# Fitting a nanobody to a strand and helix of an anti-sigma factor antagonist

How can one binder satisfy both a strand, whose backbone offers precisely spaced hydrogen bonds, and a neighbouring helix that mixes oily and acidic side chains? This site on an anti-sigma factor antagonist from Mycobacteriaceae poses that problem for a nanobody.

Target sequence: MKLTLSVHSSAHAARVRVVGDLDYGTAGLLVDTVSELLRDKGTLRDLHLDFTELAFCDSAGLSSLVRIHQRASAAGMHLHLDHRTPQLDRVLNITGLLEFLTTRPSAQESAESGASAESGESDIG

Starting nanobody: QVQLQESGGGLVQAGGSLRLSCAASGHTFSTYDMGWFRQAPGKEREFVGAISSDGRLTSYADSVKDRFTISRDNAKNTVYLEMNNLKPEDTAVYYCAAKPASRPGMRRQDRYDYWGQGTQVTVSS

Predicted complex (target, then binder):
């Protein structure tokens, strides 16, 4: 039950490598880290979460991704969920979040936020 | 309140490696985020990298991506900067700095209260 993050950013993009377990005890670290990136903004347009080394994600982890997506969208940034593991893809699909979190906001979302946001979380233990 | 002393600087040929250390004394090291900054002659001091108090979050300037690694050992009150594939443009005085973990802004030099005296790194071509 441990999470470590490594941030690399350029003028227009930031990449966060997510290593370990994204769960109720660790999700706050990811949300806080992303929130700080959004505050330290220059001209960031793209936020990449790299899940190559993600080991586990429970319902609190999924909720944190929804919250991150909402904050990135509000800041005009495109969220990318890179190198999702098969396990993460399966959980996102079962919960109905995969399309919401992996598509660029439409003109409808630009005019009105949150239309497809889901609050349905489940443990993936 | 916190005293910092860098070591490990020196002259190295381009492509070489160097490991800087920063020993901390004073109040509890484990409650501080630690950062590395550098200043080349005639330039402003710039962010190199930082590590959170518990070691779970690292952040790096784009210019040192995949070449530098920051780590810490809270039992030894020491933070490290491992520098690989050094380039002439890495030539600078390198500073260790400490910021309370509760204060946001790990990449911002104005958030750091305590600074070492610096160690010279010179990379010859």
């Amino acid at each position: 039950m441990k999470l470590t993050l490594s941030v690399h950013s350029s003028a227009h993009a930031a990449r966060v490598r997510v290593v370990g377990d994204l769960d109720y005890g660790t999700a706050g670290l990811l949300v806080d880290t992303v929130s700080e990136l959004l505050r330290d903004k220059g001209t960031l347009r793209d936020l990449h979460l790299d899940f190559t080394e993600l080991a586990f994600c429970d319902s609190a982890g999924l909720s944190s991704l929804v919250r991150i997506h909402q904050r990135a969208s509000a800041a005009g940034m495109h969220l990318h969920l890179d190198h999702r593991t098969p396990q993460l893809d399966r959980v996102l699909n079962i919960t109905g979040l995969l399309e919401f979190l992996t598509t660029r906001p439409s003109a409808q979302e630009s005019a009105e936020s949150g239309a497809s946001a889901e609050s349905g979380e489940s443990d993936i233990g | 309140q916190v005293q910092l002393q860098e070591s490990g600087g020196g002259l190295v040929q381009a492509g070489g490696s160097l490991r800087l250390s920063c020993a901390a004394s004073g109040h509890t090291f484990s409650t501080y985020d630690m950062g590395w900054f550098r200043q080349a002659p005639g330039k402003e001091r710039e962010f190199v990298g930082a590590i959170s108090s518990d070691g779970r979050l690292t952040s790096y300037a784009d210019s040192v991506k995949d070449r530098f690694t920051i780590s810490r050992d809270n039992a030894k009150n020491t933070v490290y900067l491992e520098m690989n594939n050094l380039k002439p443009e890495d030539t600078a005085v390198y500073y260790c700095a400490a910021k309370p973990a509760s204060r946001p802004g790990m990449r911002r030099q104005d958030r750091y209260d305590y600074w070492g005296q610096g160690t010279q790194v010179t990379v010859s071509s």

Numbering runs sequentially along each chain, without an antibody scheme. At the start, binder Arg56, Thr58 and Tyr60, in and just after the CDR2 loop, pair backbones with the target strand at Leu5 and Val7. Binder Gly105, in CDR3, reaches Glu36 on the target helix.

Every structure and every effect on binding here is computed, not measured. Each design is compared with the parent sequence, meaning the best one so far.

## Leu57 to Ile and Ser59 to Gly

Does binding survive Leu57 to Ile with Ser59 to Gly intact?

Result: No, it is predicted to weaken greatly. In the parent sequence, Leu57 rests against target Leu5 and Thr33, bridging strand and helix, while Ser59 grazes target Val7. The variant cannot be placed reliably, and this pair alone cannot show which substitution is responsible. The parent sequence stays.

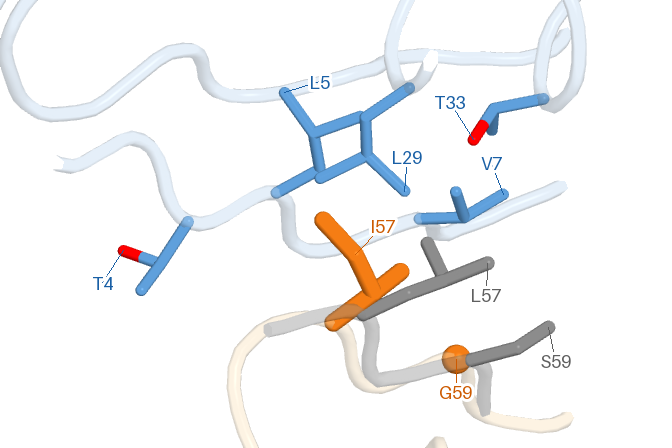
Leu57 to Ile and Ser59 to Gly, overlaid on the parent pose near target Leu5, Val7 and Thr33, with old side chains gray, new ones orange and target residues blue. Each close-up shows one of several predicted models, with close polar atoms joined by dashes; the description keeps to bonds found in a majority of the models.

## Arg107 to Trp and Asp110 to Glu

Should I prioritize Arg107 to Trp with Asp110 to Glu when choosing binders to make?

Result: Yes, predicted binding rises sharply. Arg107 only brushes the target, whereas Trp107 lies against its Glu36, Leu37, Asp40 and Lys41. Binder Pro104 also gains contact with target Glu36. Position 110 has no lasting contact either way, so the broad indole ring covering the helix is the likelier cause, though it is not tested alone. Both substitutions carry forward.

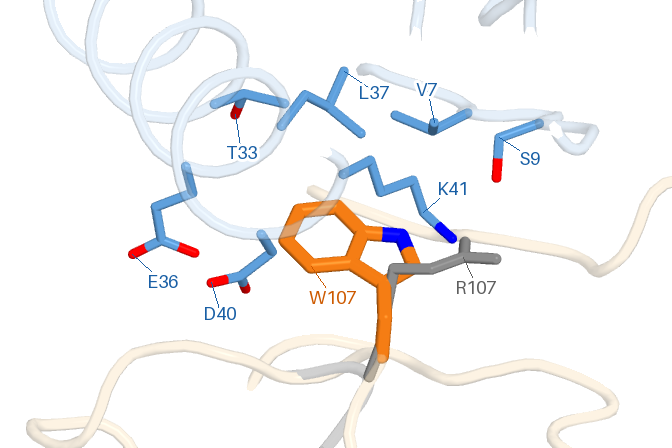
Arg107 to Trp beside target Glu36, Leu37, Asp40 and Lys41.

## Pro104 to Ser

Hypothetically, would Pro104 to Ser make binding worse or better?

Result: Neither; predicted binding is about the same. Both residues sit against target Glu36, suggesting that proline's rigid ring is dispensable here. The parent sequence keeps Pro104.

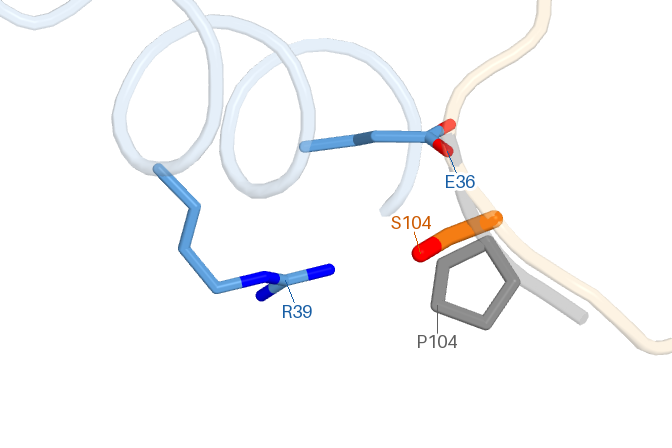
Pro104 to Ser beside target Glu36 and Arg39.

## Asp54 to Ser

Could you assess whether Asp54 to Ser makes a better or a worse binder?

Result: A worse binder, by prediction. Neither residue touches the target steadily, yet binder Thr58 loses its hydrogen bond to target Ser6, and binder Tyr60 and Asp62 lose their backbone bonds to target Ser9. Asp54 may help shape CDR2 for strand pairing, and it stays.

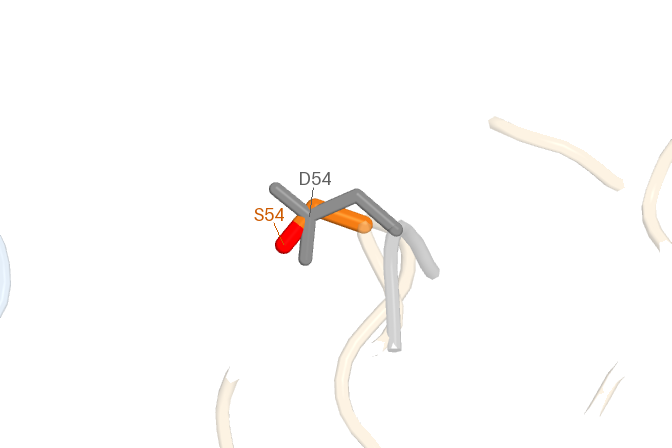
Asp54 to Ser, with no target residue near enough to draw.

## Leu57 to Trp and Trp107 to Tyr

Is it true, as my colleague thinks, that Leu57 to Trp with Trp107 to Tyr binds more poorly than the parent sequence?

Result: Yes, predicted binding is far poorer. Leu57 and Trp107 both lie against the target in the parent sequence, but no dependable arrangement emerges for their replacements. Tryptophan may crowd position 57, and tyrosine may cover less of the helix. Neither is kept.

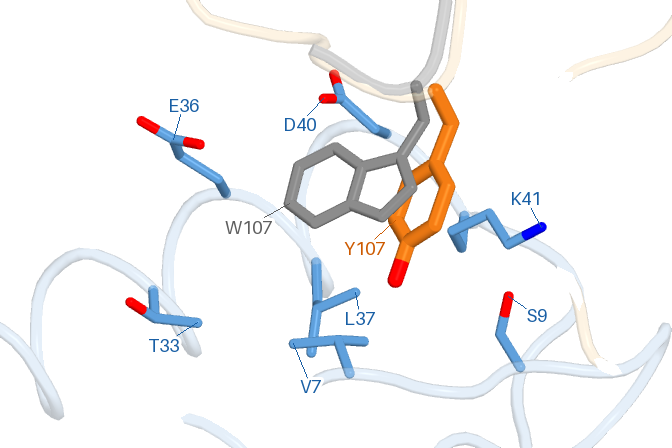
Trp107 to Tyr beside target Glu36, Leu37, Asp40 and Lys41.

## Leu57 to Ile

Can you tell me whether Leu57 to Ile alone damages the interface?

Result: Yes, binding is expected to suffer. Ile57 meets target Leu29 instead of Leu5 and Thr33, and binder Arg108 stops resting against target Asp40. Isoleucine matches leucine in size and oiliness but branches nearer the backbone, so shape appears to matter. Leu57 stays.

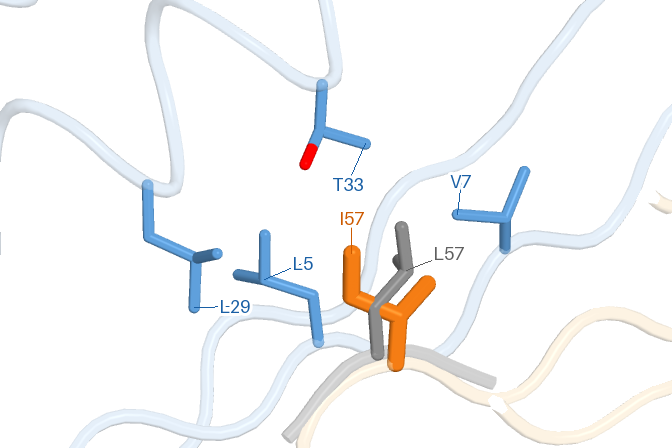
Leu57 to Ile among target Leu5, Val7, Leu29 and Thr33.

## Pro104 to Ser and Met106 to Phe

Does binding survive Pro104 to Ser with Met106 to Phe intact?

Result: Yes, and it is predicted to improve. Met106 has no stable contact, but the Phe106 backbone hydrogen-bonds to target Glu36 and Asp40. Binder Ser59 and Trp107 gain contacts with target Val7. In exchange, Ser104 only skims target Glu36, and binder Arg108 loses its salt bridge to target Asp40.

Since Pro104 to Ser alone is neutral, Phe106 probably drives the gain, perhaps with the serine's help. Its bonds come from the backbone, which suggests that it acts by reshaping the loop. Both substitutions carry forward.

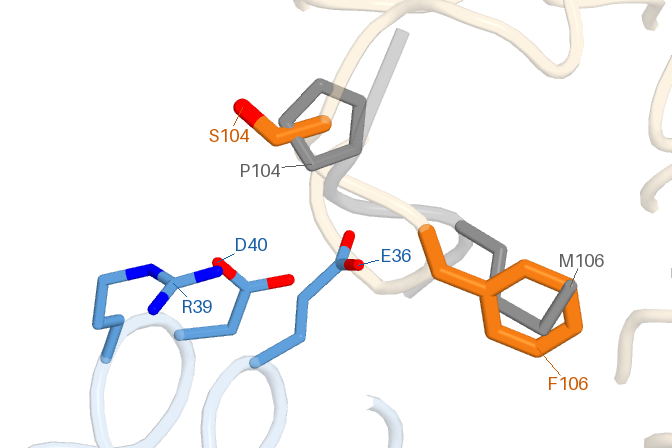
Met106 to Phe and Pro104 to Ser beside target Glu36, Arg39 and Asp40.

## Leu57 to Gln and Phe106 to Asn

Should I prioritize Leu57 to Gln with Phe106 to Asn?

Result: No, predicted binding falls steeply. The variant has no trustworthy placement, so its contacts are unknown. A polar amide may suit the spot beside target Leu5 poorly, and Asn106 may fail to hold the loop against target Glu36 and Asp40. Both are dropped.

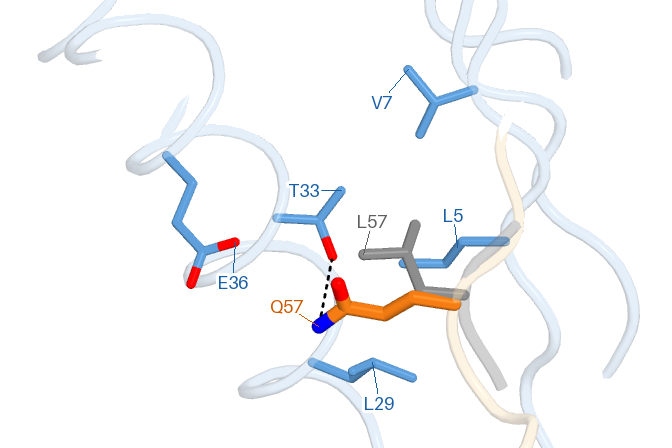
Leu57 to Gln near target Leu5, Val7, Leu29 and Thr33.

## Leu57 to Ser and Trp107 to Leu

Would Leu57 to Ser with Trp107 to Leu make binding worse or better?

Result: Much worse, as modelled. The binder shifts, and its Arg56 and Thr58 pair with target Leu3 while losing their respective backbone bonds to Leu5 and Val7. Small, polar Ser57 makes only glancing contacts, and Leu107 still meets the helix but misses target Asp40 and Lys41. The original side chains may help keep the strands in register, and both stay.

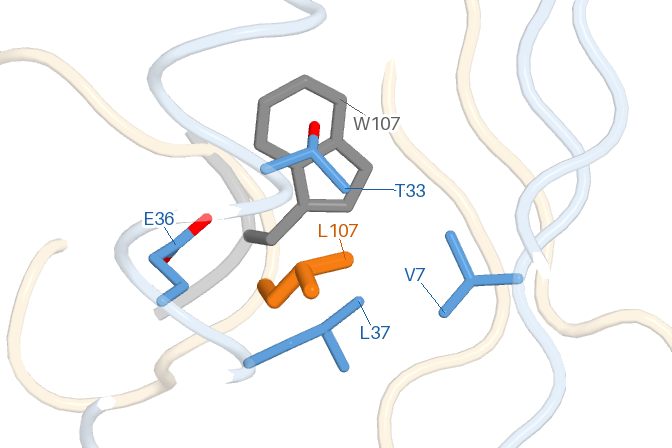
Trp107 to Leu near target Val7, Thr33, Glu36 and Leu37, with the old binder overlaid on the new pose.

## Gly105 to His and Arg108 to Pro

Could you assess whether Gly105 to His with Arg108 to Pro makes a better or a worse binder?

Result: A far worse binder, by prediction. His105 still hydrogen-bonds to target Glu36, but binder Phe106 loses its bond there, and Pro108 lacks arginine's contact with target Asp40. Binder Ser59 also releases target Val7. A new salt bridge from binder Asp66 to target Arg17 apparently cannot compensate. Either substitution could distort CDR3, and neither is kept.

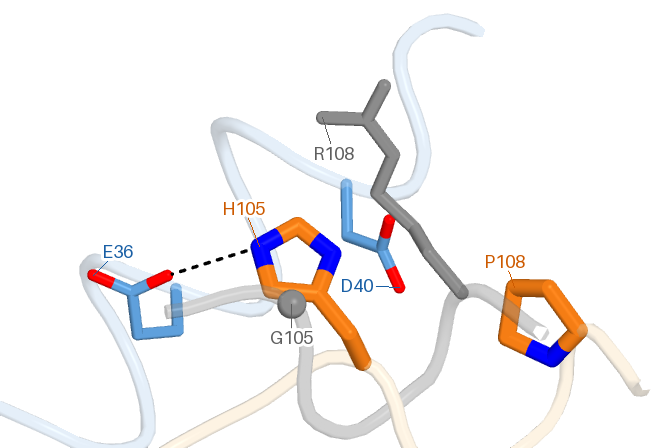
Gly105 to His and Arg108 to Pro beside target Glu36 and Asp40.

## Asp33 to Asn and Trp107 to Leu

My colleague thinks Asp33 to Asn with Trp107 to Leu binds more poorly than the parent sequence. Is that so?

Result: Yes, computed binding is much weaker. Trp107 spans target Val7, Glu36, Leu37, Asp40 and Lys41, while Leu107 retains only Lys41. Binder position 33, in CDR1, makes no regular contact in either form. Losing the large ring is the simplest explanation, though an indirect effect of Asn33 remains possible. The parent sequence stands.

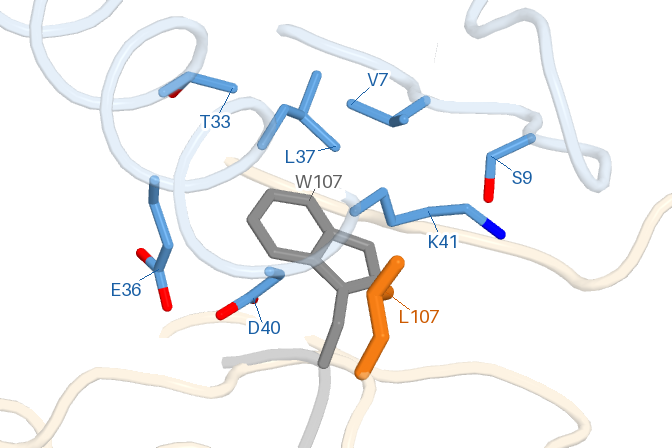
Trp107 to Leu near target Val7, Glu36, Leu37, Asp40 and Lys41.

## Gly105 to Ala

Can you tell me whether Gly105 to Ala damages the interface?

Result: Yes, binding is expected to suffer badly. With just a methyl group added, binder positions 105 and 106 lose their backbone bonds to target Glu36, and binder Ser59 loses its hold on target Val7. The loop probably needs glycine's small size or the backbone angles it permits. Gly105 stays.

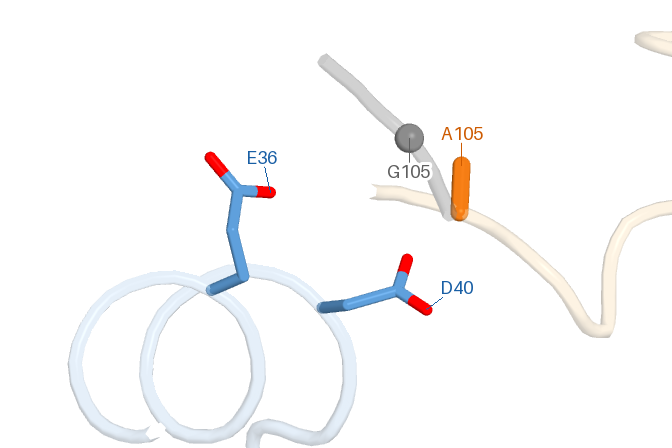
Gly105 to Ala beside target Glu36 and Asp40.

## Leu57 to Pro

Does binding survive Leu57 to Pro intact?

Result: No, it is predicted to weaken severely. Pro57 gives up target Leu5 and Thr33 and merely grazes Ser6. The binder moves, and its Arg56 and Thr58 lose their backbone bonds to target Leu5, although Arg56 finds a salt bridge with target Glu53. Proline lacks leucine's reach and probably bends the pairing strand. It is not kept.

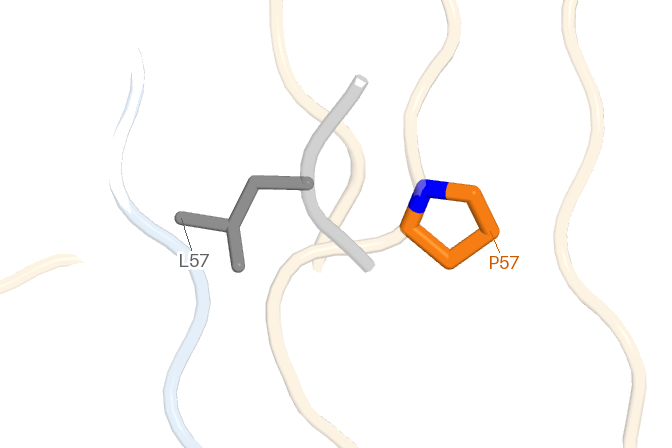
Leu57 to Pro, with the old binder overlaid on the new pose and no target residue near enough to draw.

## Leu57 to Val and Gly105 to Asn

Should I prioritize Leu57 to Val with Gly105 to Asn?

Result: No, predicted binding drops a long way. Valine branches early, like isoleucine, and likewise trades target Leu5 and Thr33 for Leu29. The Asn105 backbone bonds to target Asp40 instead of Glu36, and binder Phe106 also loses its Glu36 bond. Both substitutions plausibly contribute, and both are dropped.

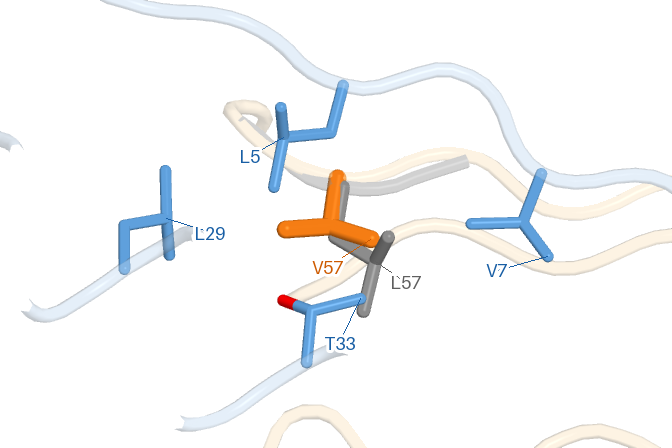
Leu57 to Val among target Leu5, Val7, Leu29 and Thr33.

## Ser59 to Gly

Hypothetically, would Ser59 to Gly alone make binding worse or better?

Result: Better, as modelled. Ser59 lies against target Val7 and hydrogen-bonds to its backbone, whereas Gly59 hardly reaches it. Binder Trp107 also loses contact with target Lys41, so the contacts do not explain the gain. The earlier setback alongside Leu57 to Ile may reflect the isoleucine or the different parent sequence. Gly59 carries forward.

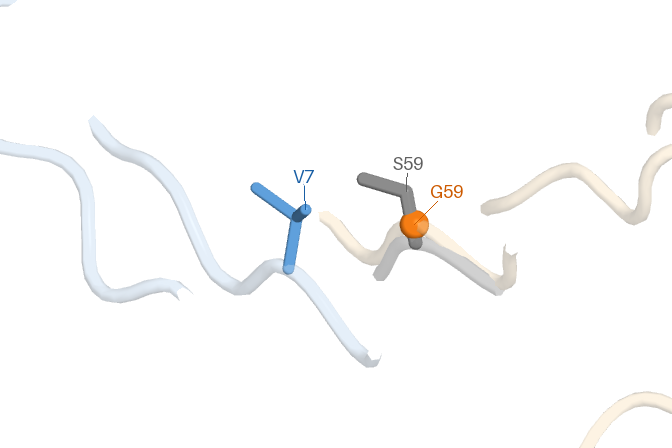
Ser59 to Gly beside target Val7.

## Arg56 to Tyr

Could you assess whether Arg56 to Tyr makes a better or a worse binder?

Result: A much worse binder, by prediction. Arg56 pairs its backbone with target Leu5 and leans on Leu29, while the tyrosine variant finds no convincing position. A rigid ring may not fit where the flexible arginine does, or the charge may matter. Arg56 stays.

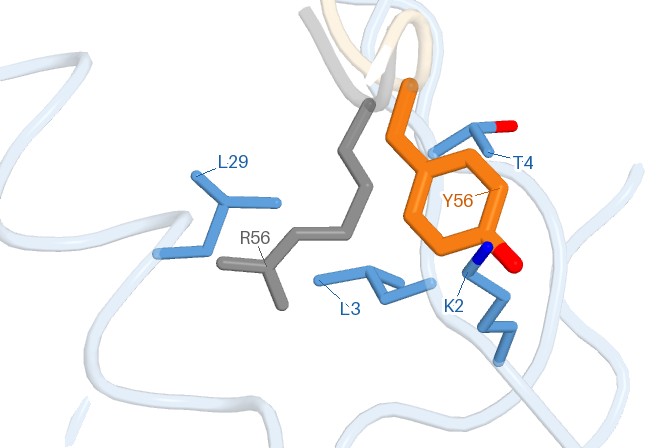
Arg56 to Tyr, overlaid on the parent pose near target Lys2, Leu3, Thr4 and Leu29.

## Which design comes out best?

The best design combines Ser59 to Gly, Pro104 to Ser, Met106 to Phe, Arg107 to Trp and Asp110 to Glu. It is predicted to bind far better than the starting nanobody, with a confidently modelled interface.

Final sequence: QVQLQESGGGLVQAGGSLRLSCAASGHTFSTYDMGWFRQAPGKEREFVGAISSDGRLTGYADSVKDRFTISRDNAKNTVYLEMNNLKPEDTAVYYCAAKPASRSGFWRQERYDYWGQGTQVTVSS

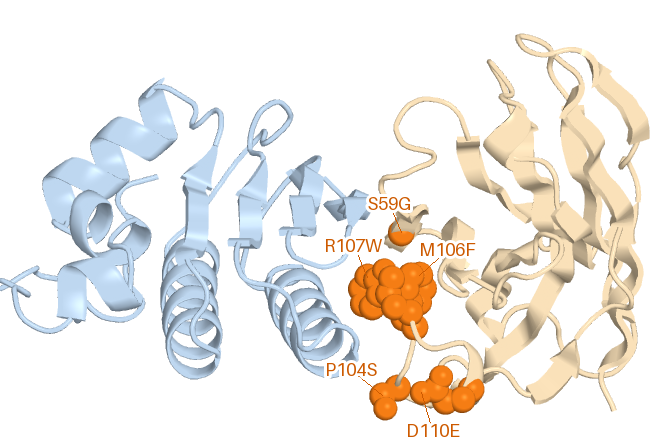
The final complex, with the target pale blue, the binder pale orange and side chains that differ from the start as orange spheres.

## What does this target want from a binder?

Along the strand, the predictions favor backbone pairing of binder Arg56, Thr58, Tyr60 and Asp62 with target Leu5, Val7 and Ser9. They favor leucine at binder position 57, apparently for an oily shape that reaches both target Leu5 and Thr33. Arginine is preferred to tyrosine at 56, and both aspartate at 54 and glycine at 59 are preferred to serine, despite making little or no contact.

Along the helix, they favor a CDR3 that presents its backbone to target Glu36 and Asp40, with glycine at 105, phenylalanine at 106 and a broad tryptophan ring at 107. Position 104 accepts proline or serine.

The predictions argue against replacing Leu57, even with a close relative, or adding a side chain at 105. They also discourage shrinking Trp107, though that evidence comes only from paired substitutions. A new salt bridge elsewhere is not expected to make up for lost backbone bonds to the strand or helix.